# Fitting antibody loops to a helical surface of COA8

A helical surface that mixes charged and hydrophobic side chains poses a chemical problem. A binder must cover exposed hydrocarbon without stripping water from charges it cannot pair. Here the surface belonged to human cytochrome c oxidase assembly factor 8 (COA8), and the binder was an antibody Fv. All structures and binding effects below were computed, and none was measured.

Target sequence: APERGAERRDTAPSGVSRFCPPRKSCHDWIGPPDKYSNLRPVHFYIPENESPLEQKLRKLRQETQEWNQQFWANQNLTFSKEKEEFIHSRLKTKGLGLRTESGQKATLNAEEMADFYKEFLSKNFQKHMYYNRDWYKRNFAITFFMGKVALERIWNKLKQKQKKRSN

Starting Fv: VH: EVQLVESGGGLVQPGRSLRLSCAASGFTFRDYAMNWVRQAPGKGLEWVSGISWNSGDISYADSVQGRFTISRDNGKNSLYLQMNSLRAEDTALYFCAKDSRYYIGSGHFDVWGQGTMVTVSS VL: QSELTQPRSVSGSPGQSVTISCTGSSSNIGDVHDVHWYQQHPGKAPKLLISGNSERPSGVPDRFSGSKSGNTASLTISGLQAEDEADYYCQSYDNSLEGWVFGTGTDVTVL

Modelled complex:
């Protein structure tokens, strides 16, 4: 007899460049990394009989995911732009071109690049502290509502048992 | 129908206080961030303050920081703005605006009240 | 005090197109923050016209369109009509201020 392995969370197939989620999944599932934020989006299942409490939880999670993706897309964009500007400025100071003789982008050695990384982290420290504060606030609310949904589901199961006995 | 109705405006002397209220109806008030926006006579819109759905995230424009306090009562579907140490430049029509999101910063203002006039004059 | 810059006024004849620019900085429009547009008729409250740079809410005619590039957003009114005569404001979130900022406003006149 076949054993175990029937209850798996759906995941994106590996190696797919354009992901197509299952049409009739009855579960949340995790897609491939977003091009800009590098975060893996959760694609939320919406049951036909979703309760108001379940809907609120899903919307809180969706909004938090969007907020998180937007923050990291912005940070990745800013990082890339400032990195290129830093490299171009230092190459210009050294009298070097923006590309090697092979046509590839010129770069700086590890010691020179360490100055950039230090400056970037220092410059963005406060922004990341506010992000962490907000991340915890949002996720605390989500966790609270996950608990409320769990209790609602237990209560509904108990009421179904009671209804069966009285009929 | 979604409605926001502001009240509490009036004529006050500089240095005094006022408390504005905004009564909400027609939507689940506790699921949205809320904002105050003001417009001085003949001038443009100026965001004043915002508050997240659960009051856990509050922000103020620099011009009012330390003088104004935003709050909400989700049980009464009401938003408030306590305005202390009022100045002549606070003279404006004050609008209550519903955010489309739970938290400040990623939404837009999809419903506005008609405003309540605050005049700060000696 | 940070504001998004808009032209003071623009005008056009009925049926023509007008475009309103909204220029900000790297802490607001130049960031990944969306730009929203509001229409305000005299003596009335503002009304949402465009959200998310280009999305029209239900009931807003398709002659209104929006876009964003770099530090600048644009609102275009194609096929200008008499009822489009109003003030128009852009809006974005600003990371440095930790708050919303509005544009200076544009008075659209229909000739």
């Amino acid at each position: 007899a076949p054993e175990r392995g029937a209850e798996r969370r759906d995941t994106a197939p590996s190696g797919v460049s354009r992901f197509c989620p299952p049409r009739k999944s009855c579960h949340d599932w995790i897609g491939p990394p977003d091009k800009y934020s590098n975060l893996r989006p959760v694609h939320f299942y919406i049951p036909e009989n979703e309760s108001p409490l379940e809907q609120k939880l899903r919307k809180l999670r969706q909004e938090t995911q969007e907020w998180n993706q937007q923050f990291w897309a912005n940070q990745n964009l800013t990082f890339s732009k400032e990195k290129e500007e830093f490299i171009h400025s230092r190459l210009k100071t050294k009298g070097l071109g923006l590309r090697t003789e092979s046509g590839q982008k010129a770069t700086l050695n590890a010691e020179e690049m360490a100055d950039f990384y230090k400056e970037f982290l220092s410059k963005n420290f406060q922004k990341h502290m506010y992000y962490n504060r907000d991340w915890y606030k949002r996720n605390f609310a989500i966790t609270f509502f996950m608990g409320k949904v769990a209790l609602e589901r237990i209560w509904n199961k108990l009421k179904q048992k009671q209804k069966k006995r009285s009929n | 129908e979604v409605q926001l109705v502001e009240s509490g405006g009036g004529l006050v002397q500089p240095g005094r206080s006022l408390r504005l209220s905004c009564a909400a109806s027609g939507f689940t008030f506790r699921d949205y961030a809320m904002n105050w926006v003001r417009q001085a006579p003949g001038k443009g819109l100026e965001w004043v303050s915002g508050i997240s759905w659960n009051s856990g995230d509050i922000s103020y424009a620099d011009s009012v920081q330390g003088r104004f306090t935003i709050s909400r009562d989700n049980g009464k579907n009401s938003l408030y703005l306590q305005m202390n140490s009022l100045r002549a430049e606070d003279t404006a029509l004050y609008f209550c605006a519903k955010d489309s999101r739970y938290y400040i910063g990623s939404g837009h203002f999809d419903v506005w009240g008609q405003g309540t006039m605050v005049t700060v004059s000696s | 005090q940070s504001e998004l810059t808009q032209p003071r006024s623009v005008s056009g004849s009925p049926g023509q197109s007008v475009t309103i620019s909204c220029t900000g900085s790297s802490s607001n429009i130049g960031d990944v923050h969306d730009v929203h547009w509001y229409q305000q008729h005299p003596g009335k409250a503002p009304k949402l016209l465009i959200s998310g740079n280009s999305e029209r809410p239900s009931g807003v005619p398709d002659r209104f369109s929006g876009s964003k590039s770099g530090n600048t957003a644009s609102l275009t009114i194609s096929g200008l009509q008499a009822e489009d005569e109003a003030d128009y404001y852009c809006q974005s979130y600003d990371n440095s201020l930790e708050g919303w900022v509005f544009g200076t406003g544009t008075d659209v006149t229909v000739l």

HC and LC mark the binder's heavy and light chains, each numbered sequentially rather than by an antibody convention. Every design was built from and compared with the template, meaning the best design up to that point.

## 1. HC Tyr102 to Leu

HC Tyr102, in CDR-H3, lay against target Lys56, Lys59, Leu60 and Glu63, with a backbone hydrogen bond to Glu63. With Leu, the modelled interaction was about as strong, and the template stayed.

Leu kept the contacts with Leu60 and Glu63 but left the lysines. Other contacts shifted, including a new salt bridge from HC Asp31 to target Lys59, so gains may have balanced losses.

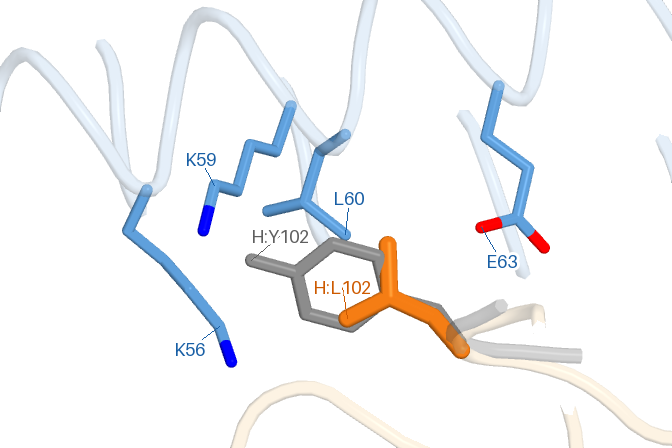
HC Tyr102 (gray) to Leu (orange), with target Lys56, Lys59, Leu60 and Glu63 in blue. Dashes in these pictures mark polar contacts in a single prediction; the text counts only contacts that most of the models share.

## 2. LC His33 to Tyr

LC His33, in CDR-L1, had no consistent contact with the target. Tyr was expected neither to help nor to hurt and was not kept.

The new ring rested on target Gln70, and LC Asn95 gained a hydrogen bond to target Asn74, but LC Glu98 no longer lay against target Tyr130. Contact seemed to have been redistributed without net benefit.

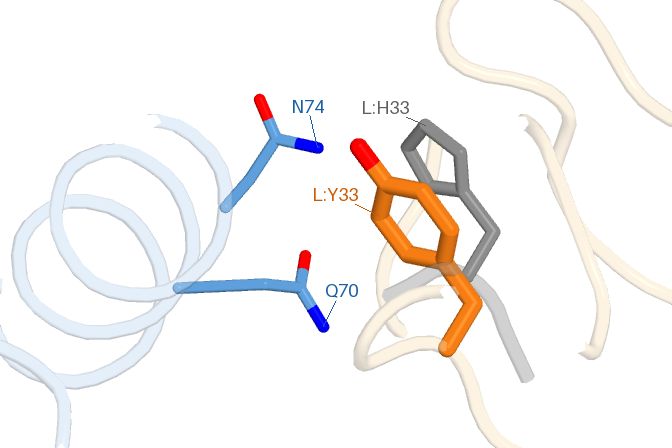
LC His33 to Tyr, beside target Gln70 and Asn74.

## 3. HC Tyr102 to Phe

This mutation removed the hydroxyl from the ring lying across target Lys56, Lys59, Leu60 and Glu63. The modelled interface improved, and the design became the template.

Phe made the same contacts, so these did not explain the gain. Possibly the hydroxyl had been costly to remove from water. Leu also lacked it, but had given up the ring's reach to the lysines.

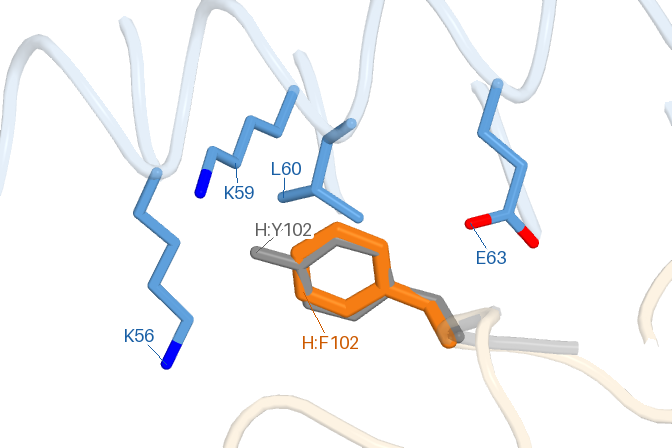
HC Tyr102 to Phe, among target Lys56, Lys59, Leu60 and Glu63.

## 4. HC Tyr103 to Trp

Next along CDR-H3, HC Tyr103 leaned on target Arg138 and made a backbone hydrogen bond to target Glu63. With Trp the modelled interaction got stronger, and the mutation was carried forward.

Trp preserved those contacts and also reached target Lys137 and Ala141. Its broader ring probably covered more of the alanine and of the hydrocarbon stems of the basic residues.

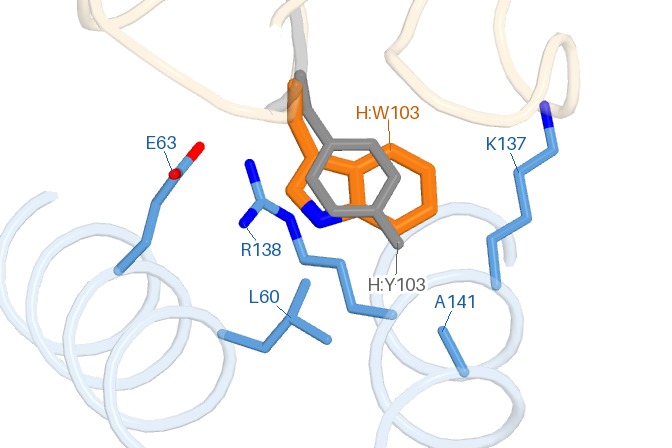
HC Tyr103 to Trp, with target Leu60, Glu63, Lys137, Arg138 and Ala141.

## 5. HC Trp103 to Phe and LC Glu98 to Ile

HC Trp103 covered target Lys137, Arg138 and Ala141. LC Glu98, in CDR-L3, touched target Tyr130 and formed a salt bridge with target Arg133. On replacing both, the modelled interface deteriorated, so neither mutation was kept.

Phe retained Trp's partners and added target Leu60, whereas Ile made no lasting contact. HC Trp53 also drew away from target Lys56 and Leu60. The lost salt bridge was a plausible cause, but the mutations were not tested separately.

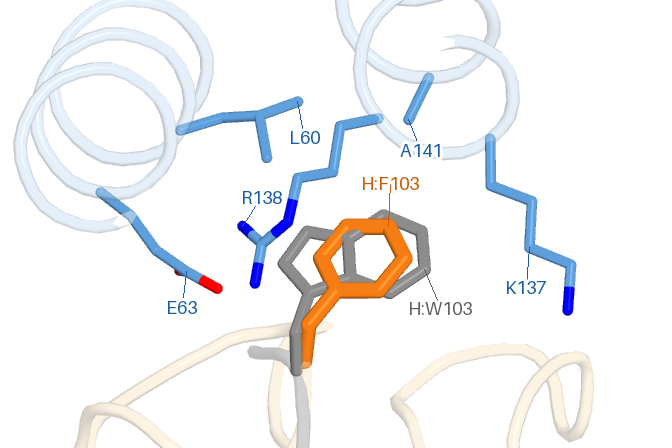
HC Trp103 to Phe, with target Leu60, Glu63, Lys137, Arg138 and Ala141.

## 6. HC Gly56 to Glu and HC Arg101 to Asn

HC Gly56, in CDR-H2, made a backbone hydrogen bond to target Lys137. HC Arg101, in CDR-H3, lay on target Glu63 and paired with the charge of target Glu66. Together the mutations were expected to hurt greatly, and the template stood.

The Fv could not be placed reliably, leaving no new contacts to interpret. Asn could not supply Arg's charge, and Glu may have strained a backbone shape suited to glycine. Either or both could have been responsible.

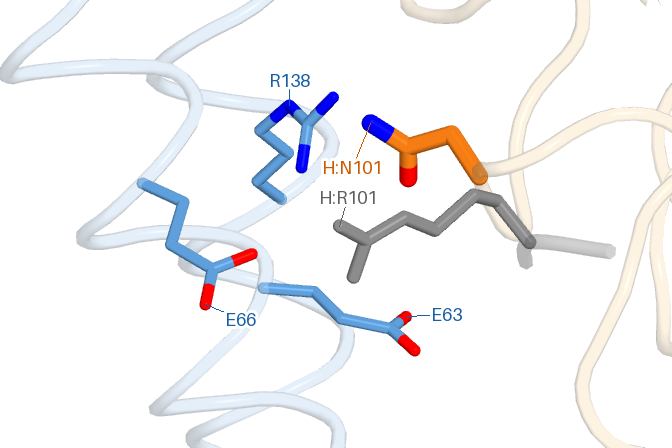
HC Arg101 to Asn, near target Glu63, Glu66 and Arg138.

## 7. HC Trp103 to Tyr and LC Val32 to Asn

HC Trp103 spanned target Lys137, Arg138 and Ala141, while LC Val32, in CDR-L1, sat against target Gln70 and Asn74. The modelled interaction changed little with this pair, which was not adopted.

Tyr's ring covered only Arg138, and Asn kept just a backbone hydrogen bond to Gln70. Design 4 would have suggested a penalty. A new backbone hydrogen bond between LC Asp31 and target Asn74 may have compensated, but the contacts gave no clear explanation.

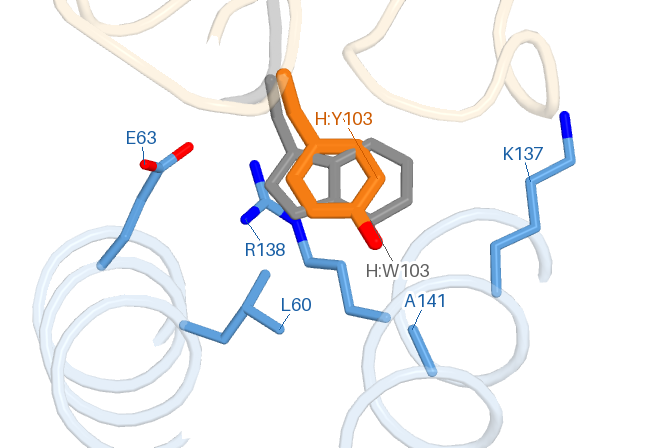
HC Trp103 to Tyr, with target Leu60, Glu63, Lys137, Arg138 and Ala141.

## 8. HC Arg30 to Glu

HC Arg30, in CDR-H1, held its positive charge close to that of target Lys56. Reversing the charge improved the modelled interface slightly, and Glu entered the template.

Glu formed a salt bridge with Lys56, turning repulsion into attraction. The benefit may have been small because water screens exposed charges.

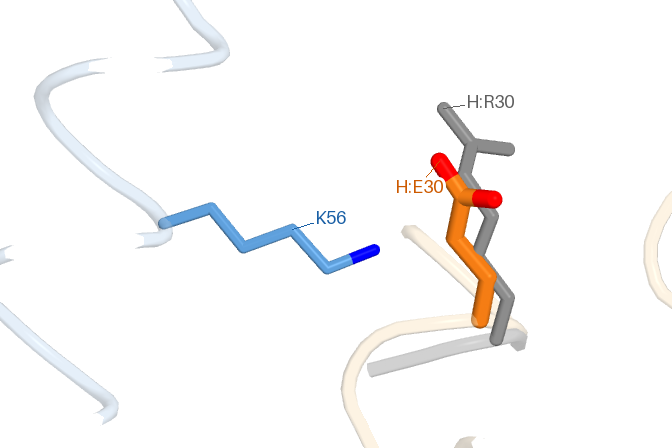
HC Arg30 to Glu, beside target Lys56.

## 9. HC Trp53 to Glu

HC Trp53, in CDR-H2, rested on target Lys56, Leu60 and Phe145. With Glu the modelled interaction got much weaker, and the mutation was dropped.

No dependable bound arrangement emerged. A carboxylate probably could not replace a broad ring against leucine and phenylalanine, even with a lysine nearby.

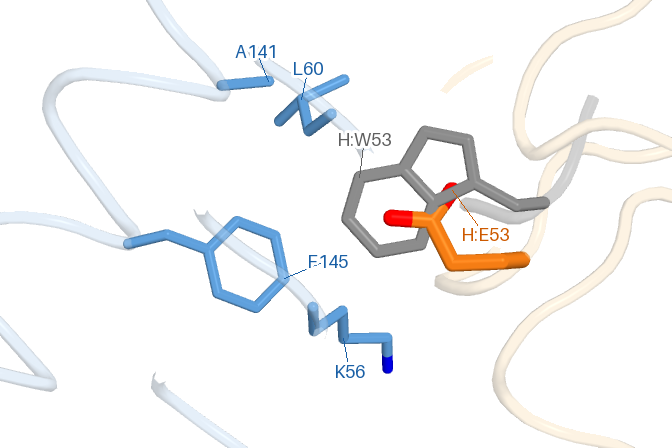
HC Trp53 to Glu, with target Lys56, Leu60, Ala141 and Phe145.

## 10. HC Ser106 to Tyr

HC Ser106, in CDR-H3, only grazed target Glu63. Tyr left the modelled interface about as good as before, so the template kept Ser.

Tyr lay against target Trp67 and hydrogen-bonded to it. Among other shifts, however, HC Gly56 lost its hydrogen bond to target Lys137 and HC Phe102 left target Lys56, which may have cancelled the gain.

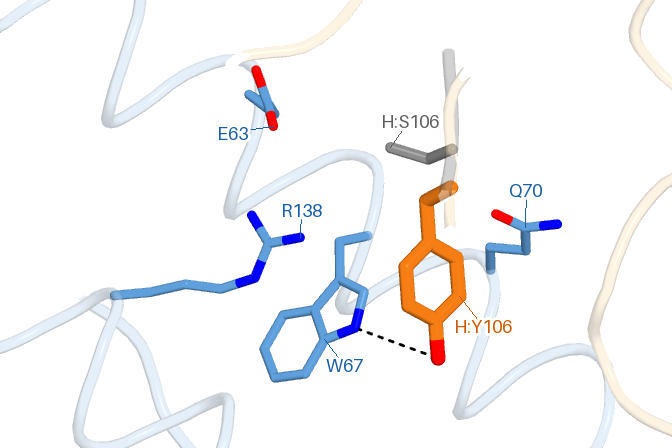
HC Ser106 to Tyr, among target Glu63, Trp67, Gln70 and Arg138.

## 11. HC Trp53 to Asn

Here a small, neutral amide replaced the ring that covered target Lys56, Leu60 and Phe145. The modelled interface deteriorated sharply, and the template was unchanged.

The Fv's position was again uncertain. Because Asn carries no charge, the problem it shared with Glu was probably the loss of a large nonpolar surface.

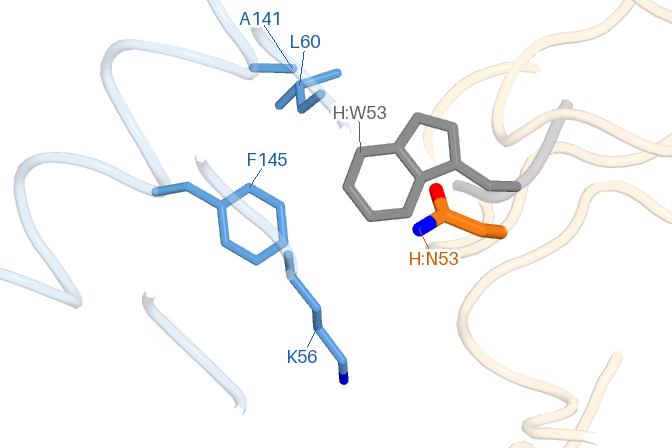
HC Trp53 to Asn, with target Lys56, Leu60, Ala141 and Phe145.

## 12. HC Trp53 to Phe

This design put a smaller aromatic ring where Trp met target Lys56, Leu60 and Phe145. It was expected to help slightly and became the template.

Phe kept the same partners, perhaps fitting the nonpolar patch more neatly. HC Trp103 regained a contact with target Ala141 that came and went between models, while HC Glu30 lost its salt bridge to target Lys56.

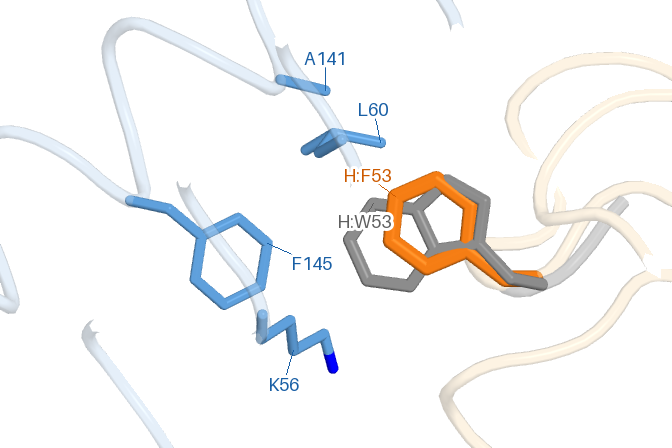
HC Trp53 to Phe, with target Lys56, Leu60, Ala141 and Phe145.

## 13. HC Asp31 to Tyr, HC Trp103 to Glu and LC Glu98 to Val

HC Asp31, in CDR-H1, formed a salt bridge with target Lys56, as LC Glu98 did with target Arg133. HC Trp103 covered target Lys137, Arg138 and Ala141. With all three replaced, the modelled interaction became far weaker, and none was carried forward.

The complex was too uncertain to interpret. Removing salt bridges and a large ring together probably cost too much, though the share of each mutation was unknown.

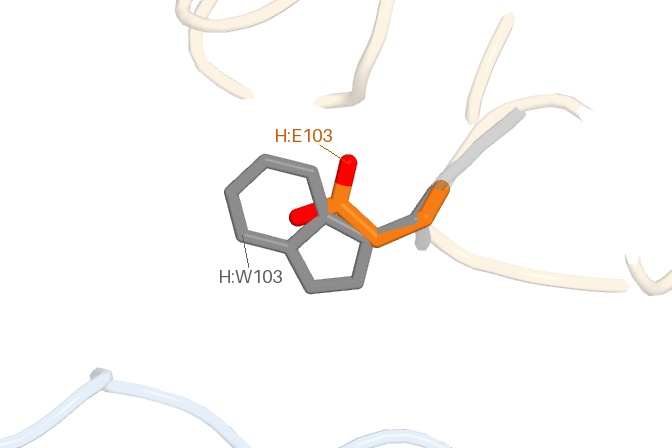
HC Trp103 to Glu, with the template superimposed on the new pose.

## 14. HC Asp57 to Glu

HC Asp57, in CDR-H2, formed a salt bridge with target Lys137 but sat near the like charge of target Asp134. Lengthening it was expected to make little difference, and Asp stayed.

Glu remained near Asp134 and lost the bridge, and HC Gly56 lost its hydrogen bond to Lys137. The contacts did not explain why these losses cost so little.

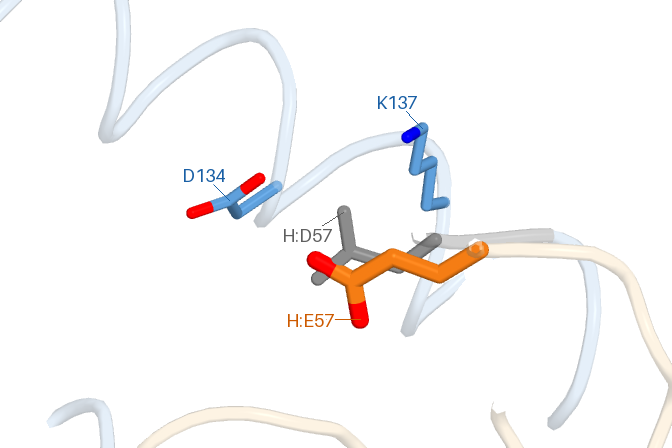
HC Asp57 to Glu, beside target Asp134 and Lys137.

## What the predictions favored

Design 12 was the best overall, with a confidently modelled interface and a predicted interaction far stronger than at the start. It carried four HC mutations: Arg30 to Glu, Trp53 to Phe, Tyr102 to Phe and Tyr103 to Trp.

Final Fv: VH: EVQLVESGGGLVQPGRSLRLSCAASGFTFEDYAMNWVRQAPGKGLEWVSGISFNSGDISYADSVQGRFTISRDNGKNSLYLQMNSLRAEDTALYFCAKDSRFWIGSGHFDVWGQGTMVTVSS VL: QSELTQPRSVSGSPGQSVTISCTGSSSNIGDVHDVHWYQQHPGKAPKLLISGNSERPSGVPDRFSGSKSGNTASLTISGLQAEDEADYYCQSYDNSLEGWVFGTGTDVTVL

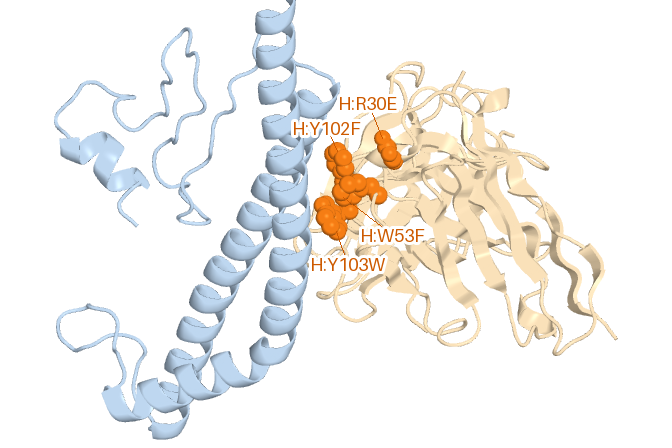
The final complex, with the target pale blue, the Fv pale orange and the mutated side chains as orange spheres.

The predictions favored an aromatic core. Phe at HC 53 covered target Leu60 and Phe145, Phe at HC 102 lay along the target helix from Lys56 to Glu63, and Trp at HC 103 covered target Lys137, Arg138 and Ala141.

Around that core they favored complementary charges: HC Asp31 with target Lys56, HC Arg101 with target Glu66, and LC Glu98 with target Arg133, although none of these was tested alone. At HC 30, Glu was slightly preferred to Arg, perhaps simply for avoiding repulsion.

Added rings at LC 33 or HC 106 brought no predicted benefit. The clearest things to avoid were a small polar or acidic side chain at HC 53 and combinations of mutations that removed the surrounding salt bridges.